Interviewer: The target is the bacterial mother cell sporulation ATPase: MYFRFPLRIGGSSPQAQPLRTTPKQKNRKISDERQQIKPEQVLEELNGLIGLSEVKNLVSEISAYVQIQRRRERVSLRTEQLVLHMIFKGNPGTGKTTIARIMGKLFCSMGVLSRGHLIEVERADLVGEYIGHTAHKTREQVKKAMGGILFIDEAYSLARGGEKDFGKESIDVLVKAMEDHKDNLVLILAGYKREMEWFLRSNPGLYSRFPVHITFPDYSVDELLQIGTLMLKQRQYRMLSEARTALCKILEEKKREGNYNEGNARLVRNLIERAIRRQAVRLVKRRRLTREELMIIRPEDFE

The starting binder is: SFREVADFAYDHRYELARQMTREERLLFFHLLAMADEAESEDDLRETAGFLYDLLRRVYRRVRGPDARPFRRFLRLYRAA

Co-folded model of the target and the binder:
Amino acid sequence: MYFRFPLRIGGSSPQAQPLRTTPKQKNRKISDERQQIKPEQVLEELNGLIGLSEVKNLVSEISAYVQIQRRRERVSLRTEQLVLHMIFKGNPGTGKTTIARIMGKLFCSMGVLSRGHLIEVERADLVGEYIGHTAHKTREQVKKAMGGILFIDEAYSLARGGEKDFGKESIDVLVKAMEDHKDNLVLILAGYKREMEWFLRSNPGLYSRFPVHITFPDYSVDELLQIGTLMLKQRQYRMLSEARTALCKILEEKKREGNYNEGNARLVRNLIERAIRRQAVRLVKRRRLTREELMIIRPEDFE
Amino acid sequence: SFREVADFAYDHRYELARQMTREERLLFFHLLAMADEAESEDDLRETAGFLYDLLRRVYRRVRGPDARPFRRFLRLYRAA
């Protein structure tokens, strides 16, 4: 009955929890234009991302399964109700939220979900200060997500406390909603790989209700270099081999240090922005500059 | 707001991407993903800046009615 896709992506190390910033949860409306999009266009969007090959394969498998179930239904063959509740394991900046939005649109375009929107929440949106308050807050988020996806970031935070922690009340409400609305609601639990695996081991009844598990690997150094090269090229800069080697070394050191905030595309963007500013400082005192000199990023611009 | 800028680019992504080279599309979709996952206003502003530079460069070679979503994006960005 349940559809499981065990993904194995080697070489990734877990990263620390990112610094908290302003809550990013907003009810993002799905425009009428997005609701008219065919599944083929959604898959094209997915294929436009660097990496994530195993995630792309999984999405293709789900799409094929859903299409075949519809054909079976049209010829009066038995079909199974598809349960698509998912676990997303990976560091920040590895594409988890982006893939969740893509999947919501895909499921809507295929008729699996009625709206295909994404409601992104964290512990503070679900857990209150007293019994009943948590259940109310959690039910409100489930109601907002009906017809789409409820995406719970850092889901292990719901199991954090002792007896006075109301997170268990939230989990109980979520479990009931998953069973009651499985034909028009998808729940995605997301977080760091190690913490998610611990959380699921500590909650075996919860684990069994999520047939789809996806691991989001960190970008490789080569993939990060590709992104950085594109960012520079688009602004009419380029790295010669020495500068590319310097950036590569920085990226390798950041990944070796195990700093979870330093292993994603945001790191590369920040390094590129800084390198452009440092290049300007290096060149500003020169009286004569060629076009080529204005385009070139040098190793010292990454220092 | 820069959220509105990023949301416009996302909502019109297929119209915009049709006018791009393969390399431009790769960067474009990664910038959209970064904007969607932005955790601060600073993250979002910086990502929107890369979107602006990319879409402005593509716009320089786009003609006729296909240029309309680019003009709307550029106007929206400058207002933010």

Designer: All structures and changes in binding discussed here are computed, not measured in the lab.

Interviewer: What does M34→F do in the binder's second helix?

Designer: It is predicted to be neutral. Neither methionine nor the aromatic ring gives a reliable placement on the target, so there are no contacts to interpret. The starting design remains the running best.

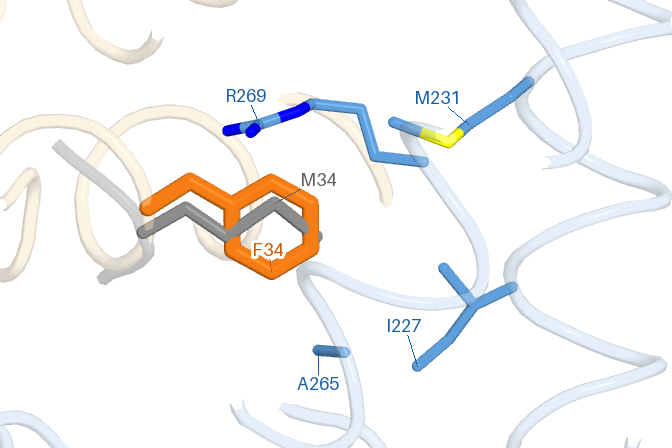
M34→F near target M231, A265 and R269, with the old side chain gray, the new one orange and target residues blue. These views use one predicted model apiece and draw its polar contacts as dashes; the text counts only contacts that most of the models share.

Interviewer: And H30→N, in the same helix?

Designer: Predicted affinity rises, making this the running best. The binder now has a defined position, with N30 hydrogen bonding to the backbone of target G48 and I50 and resting against L49 and I50. A small amide probably fits this exposed backbone better than histidine's ring.

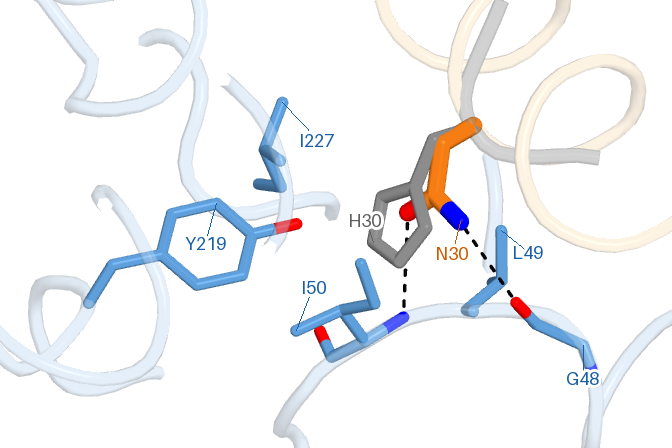
H30→N with target G48, L49 and I50.

Interviewer: How about D11→E in the first helix?

Designer: No real change is predicted, so D11 stays. The longer glutamate gains a hydrogen bond to target S31, where aspartate had no stable partner. The binder also shifts, bringing its E23 against target L230 but costing its D53 a backbone hydrogen bond to target Q234. These changes may cancel.

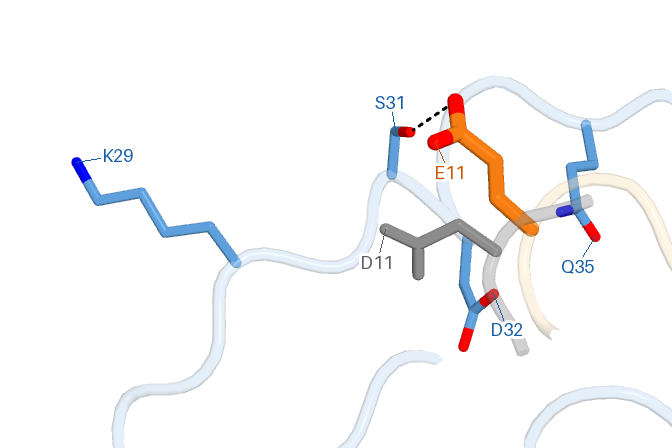
D11→E with target K29, S31 and D32.

Interviewer: What about E41→T in the third helix?

Designer: That is expected to make little difference and is left out. The binder shifts, but neither residue engages the target consistently.

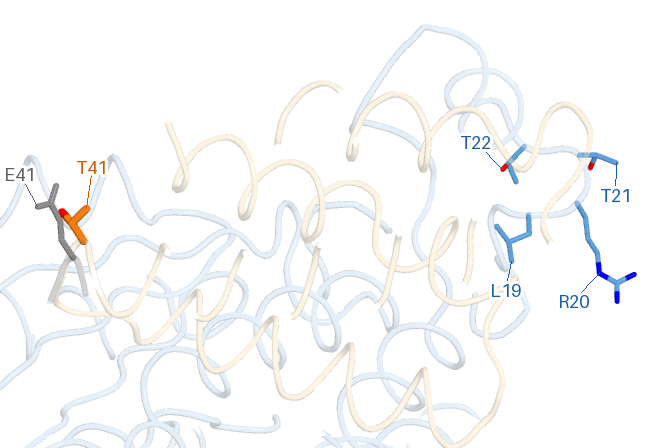
E41→T with target L19, R20 and T21.

Interviewer: And E39→Q, in the loop before that helix?

Designer: The mutant performs about the same in silico, so E39 remains. Glutamate grazes target P92, and glutamine grazes P92 and R266. Such light contact may explain why the charge matters little at this stage.

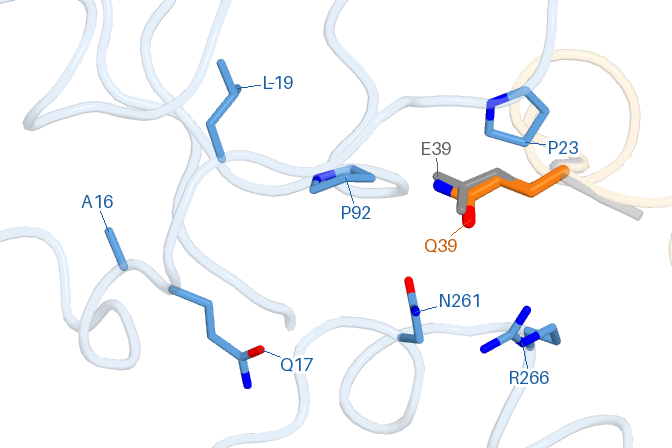
E39→Q with target P92, N261 and R266.

Interviewer: What happens with E15→R in the first helix?

Designer: It is predicted to be neutral and is not kept. Neither side chain holds a target contact. A shift brings binder Y14 against target V42 and binder R25 against target E44, with no evident benefit.

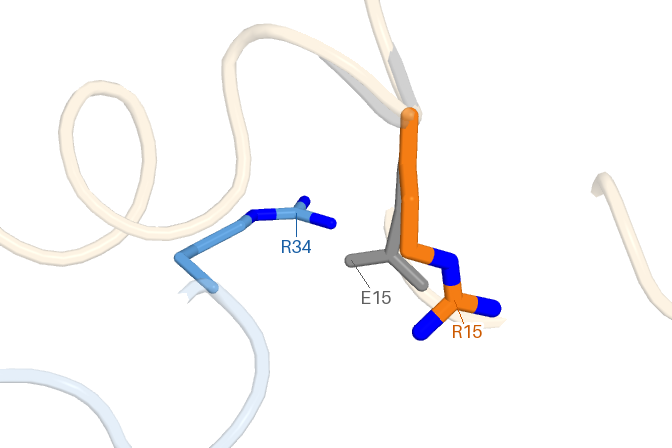
E15→R with target R34.

Interviewer: And E46→K in the third helix?

Designer: Predicted affinity rises sharply, and this becomes the running best. E46 formed a salt bridge with target R269, whereas K46 lies against R269 and E273, despite sharing the arginine's positive charge. The binder repositions, and its D43 gains a backbone hydrogen bond to R269. The new placement may outweigh the lost bridge, though the contacts don't fully explain so large a gain.

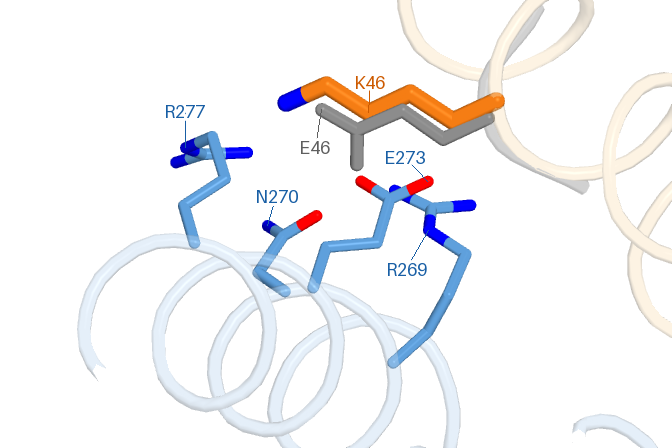
E46→K with target R269, N270 and E273.

Interviewer: What does Y10→N/R25→H do?

Designer: It is expected to hurt badly, and both mutations are dropped. In the first helix, Y10 lay against target R28 and R101, while the smaller asparagine only brushes R101. In the second, histidine loses R25's salt bridge to target E44. Binder Y14 also leaves target Q41, D53 loses its hydrogen bond to target Q234, and binder R13 approaches the like charge of R101. Either mutation could be responsible.

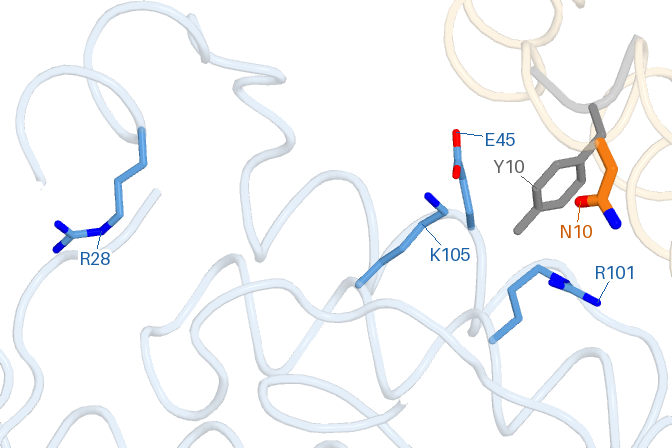
Y10→N with target R28, E45, R101 and K105.

Interviewer: How does D7→E/Y14→F/T21→D fare?

Designer: It outperforms the running best in silico, and all three are carried forward. In the first helix, F14 keeps tyrosine's packing against target I37, Q41 and E45 without the hydrogen bond to E45, suggesting that the ring is what matters. Position 7 trades light contact with target Q25 and R28 for light contact with K29, and loop position 21 stays unengaged. Binder Y10 gains hydrogen bonds to target E45 and K105, and binder E23 meets target L230, while R25 loses its salt bridge. No single mutation can take the credit.

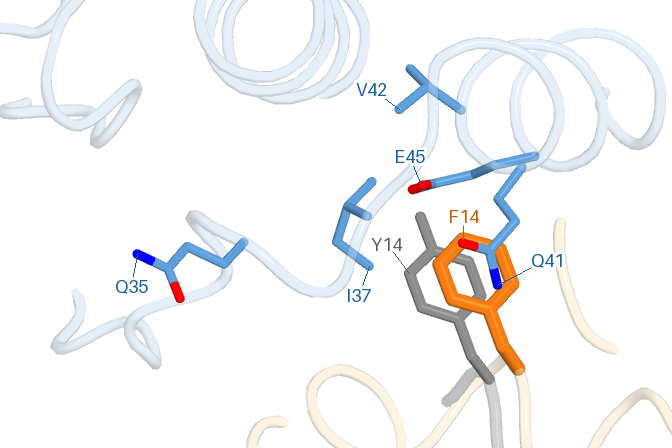
Y14→F with target I37, Q41, V42 and E45.

Interviewer: And L26→I/D36→I, both in the second helix?

Designer: The pair is predicted to strengthen binding and joins the running best. I26 retains leucine's contact with target I50 and L230 but leaves G48. D36 hydrogen bonded to target T98 and formed a salt bridge with R101; I36 instead packs against T97, T98 and R101. Threonine methyl groups and arginine's hydrocarbon stem can suit a nonpolar neighbour. Binder E7 now pairs with R101 and R25 regains target E44, although Y10 loses its new hydrogen bonds. The benefit could come from either mutation.

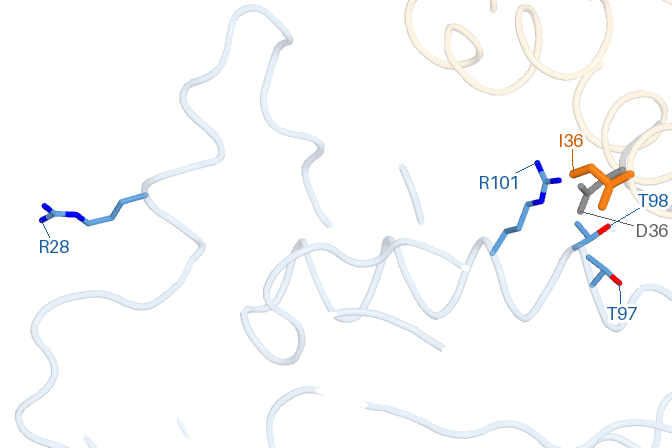
D36→I with target T97, T98 and R101.

Interviewer: What about I26→Y/L54→F?

Designer: This mutant underperforms in silico and is set aside. Y26 touches target G48 and L230 but loses I50. In the third helix, F54 only skims target Q234, where leucine packed. Despite some new contacts elsewhere, binder E23 loses its packing on target L230 and K233, and binder L27 leaves target M231. One or both rings may be too bulky.

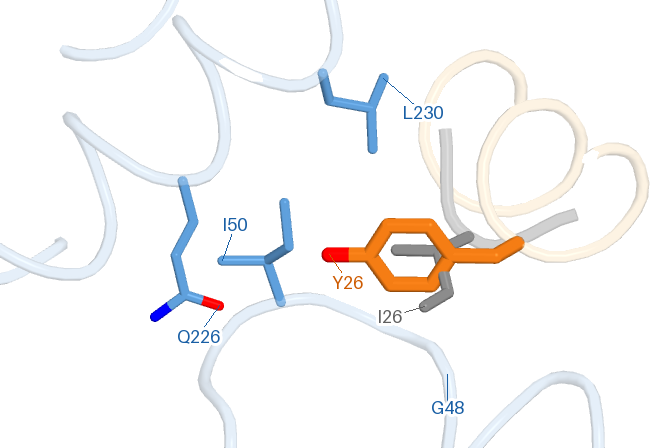
I26→Y with target G48, I50 and L230.

Interviewer: And E23→M/N30→D/E39→K?

Designer: Predicted affinity falls steeply, so none is kept. The binder no longer has a reliable placement. In the running best, E23 forms a salt bridge with target K233, E39 forms one with target R266, and N30 bonds to the target backbone. Methionine removes a charge, lysine reverses one, and aspartate lacks the amide's hydrogen bond donor. Any of these could contribute.

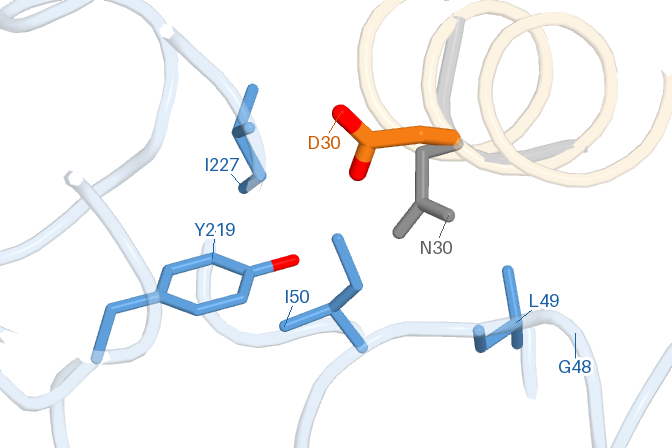
N30→D laid onto the earlier design's pose, with target G48, L49 and I50.

Interviewer: What does E37→I/L54→P do?

Designer: It is predicted to be strongly deleterious and is discarded. Again, no dependable pose emerges. E37, in the second helix, sat against target G93 and G95, hydrogen bonding to the backbone of T97 and T98 and to T98's side chain. Isoleucine cannot make those bonds. Proline may also distort the third helix where L54 met target Q234, so the cause is uncertain.

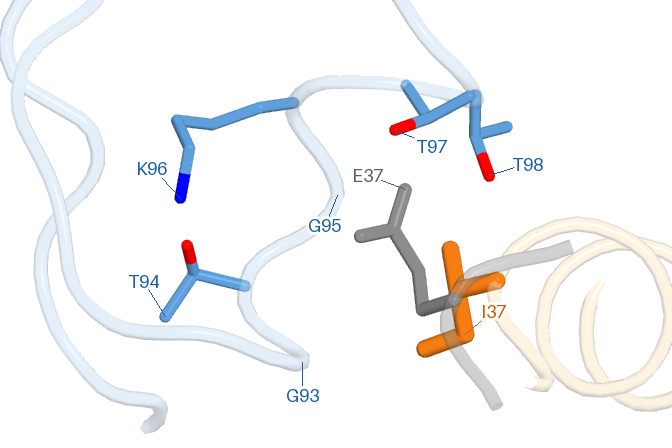
E37→I with target G93, G95, T97 and T98.

Interviewer: How about E37→R/F50→Y?

Designer: Binding is predicted to weaken greatly, leaving the running best unchanged. R37 keeps only contact with target G93. In the third helix, Y50 preserves phenylalanine's packing on target M231, R235, R269 and E273 and adds a hydrogen bond to E273. Binder E7 loses its salt bridge to target R101, and D43 its backbone bond to R269. Position 37 is the likelier cause, since backbone NH groups suit a carboxylate better than arginine or isoleucine, but neither replacement appears alone.

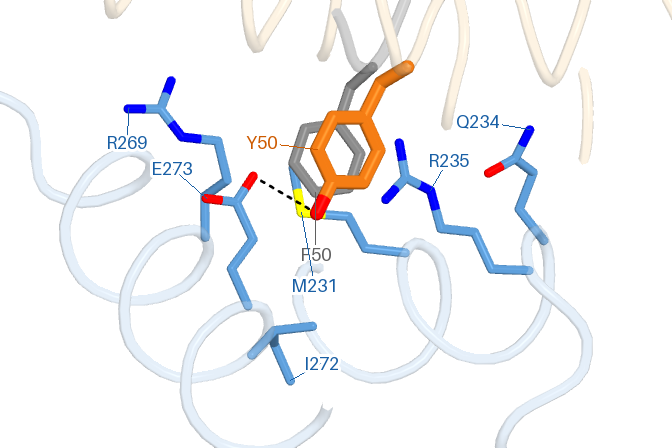
F50→Y with target M231, R235, R269 and E273.

Interviewer: And F29→Y/I36→P in the second helix?

Designer: That is expected to hurt and is not adopted. Y29 lies against target E45 as phenylalanine did, but P36 keeps only R101, losing T97 and T98. Neighbouring binder E37 loses target G95 and its bond to the T97 backbone, and E7's salt bridge goes too. Proline plausibly disturbs the helix, though tyrosine's share is unknown.

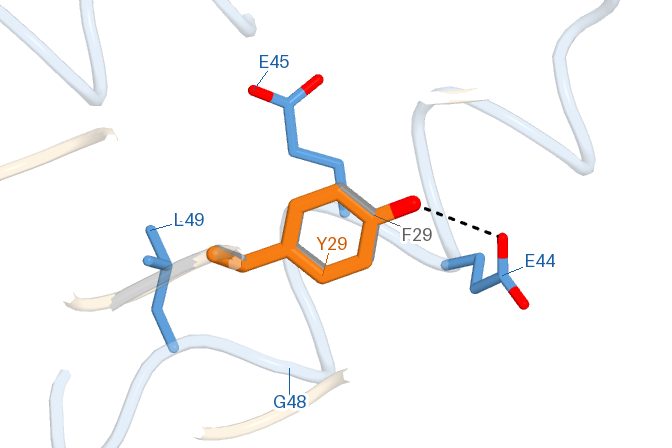
F29→Y with target E44, E45 and G48.

Interviewer: What happens with E23→Y/F29→W/D43→L?

Designer: The mutant underperforms heavily in silico and is dropped. No reliable placement remains. Tyrosine cannot replace E23's salt bridge to target K233, nor leucine those from D43 to target R266 and R269. Tryptophan also adds bulk where F29 met target E45. Lost charge pairing is a plausible cause, but the effects can't be separated.

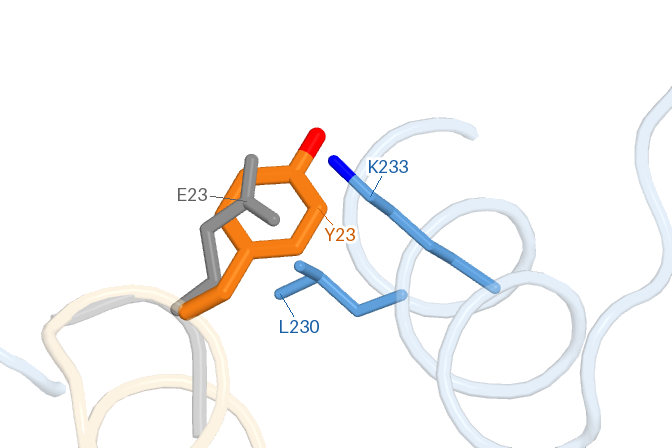
E23→Y laid onto the earlier design's pose, with target L230 and K233.

Interviewer: Which design is best overall?

Designer: The one carrying D7→E/Y14→F/T21→D/L26→I/H30→N/D36→I/E46→K. It far outperforms the start in silico and has a confidently predicted interface: SFREVAEFAYDHRFELARQMDREERILFFNLLAMAIEAESEDDLRKTAGFLYDLLRRVYRRVRGPDARPFRRFLRLYRAA

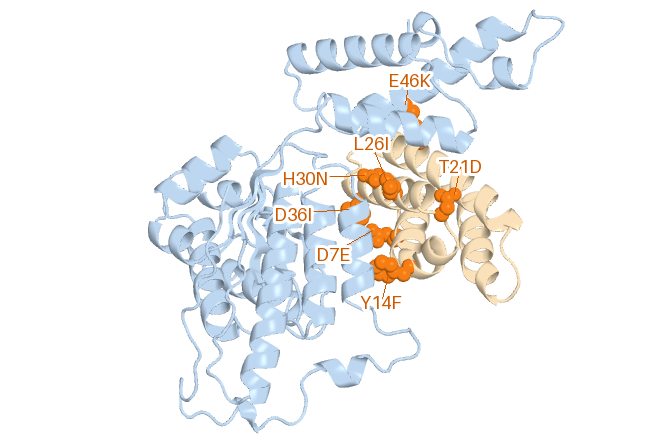
The whole final complex, with the target pale blue, the binder pale orange and side chains that differ from the start as orange spheres.

Interviewer: So what does this target want from a binder?

Designer: The predictions favor a second helix that meets exposed target backbone with polar groups: a small amide at binder position 30 for G48 and I50, and glutamate at 37 for T97 and T98. Around these, they favor aliphatic side chains at 26, 27, 34 and 36, covering target I50, L230, M231 and T98. Binder rings at 10, 14, 29 and 50 lie against target R101, Q41, E45 and R235, respectively.

Acidic binder residues at 7, 23, 39, 43 and 53 pair with target R101, K233, R266, R269 and R235, while binder R13 and R25 pair with target E45 and E44. Not every salt bridge is worth keeping, however, as lysine is favored over glutamate at 46. The clearest evidence is for N30 and K46, each introduced alone. More tentatively, the predictions argue against helix prolines at 36 or 54, rings at 26 or 54, shortening Y10 or R25, and removing the acids at 23, 37 or 43.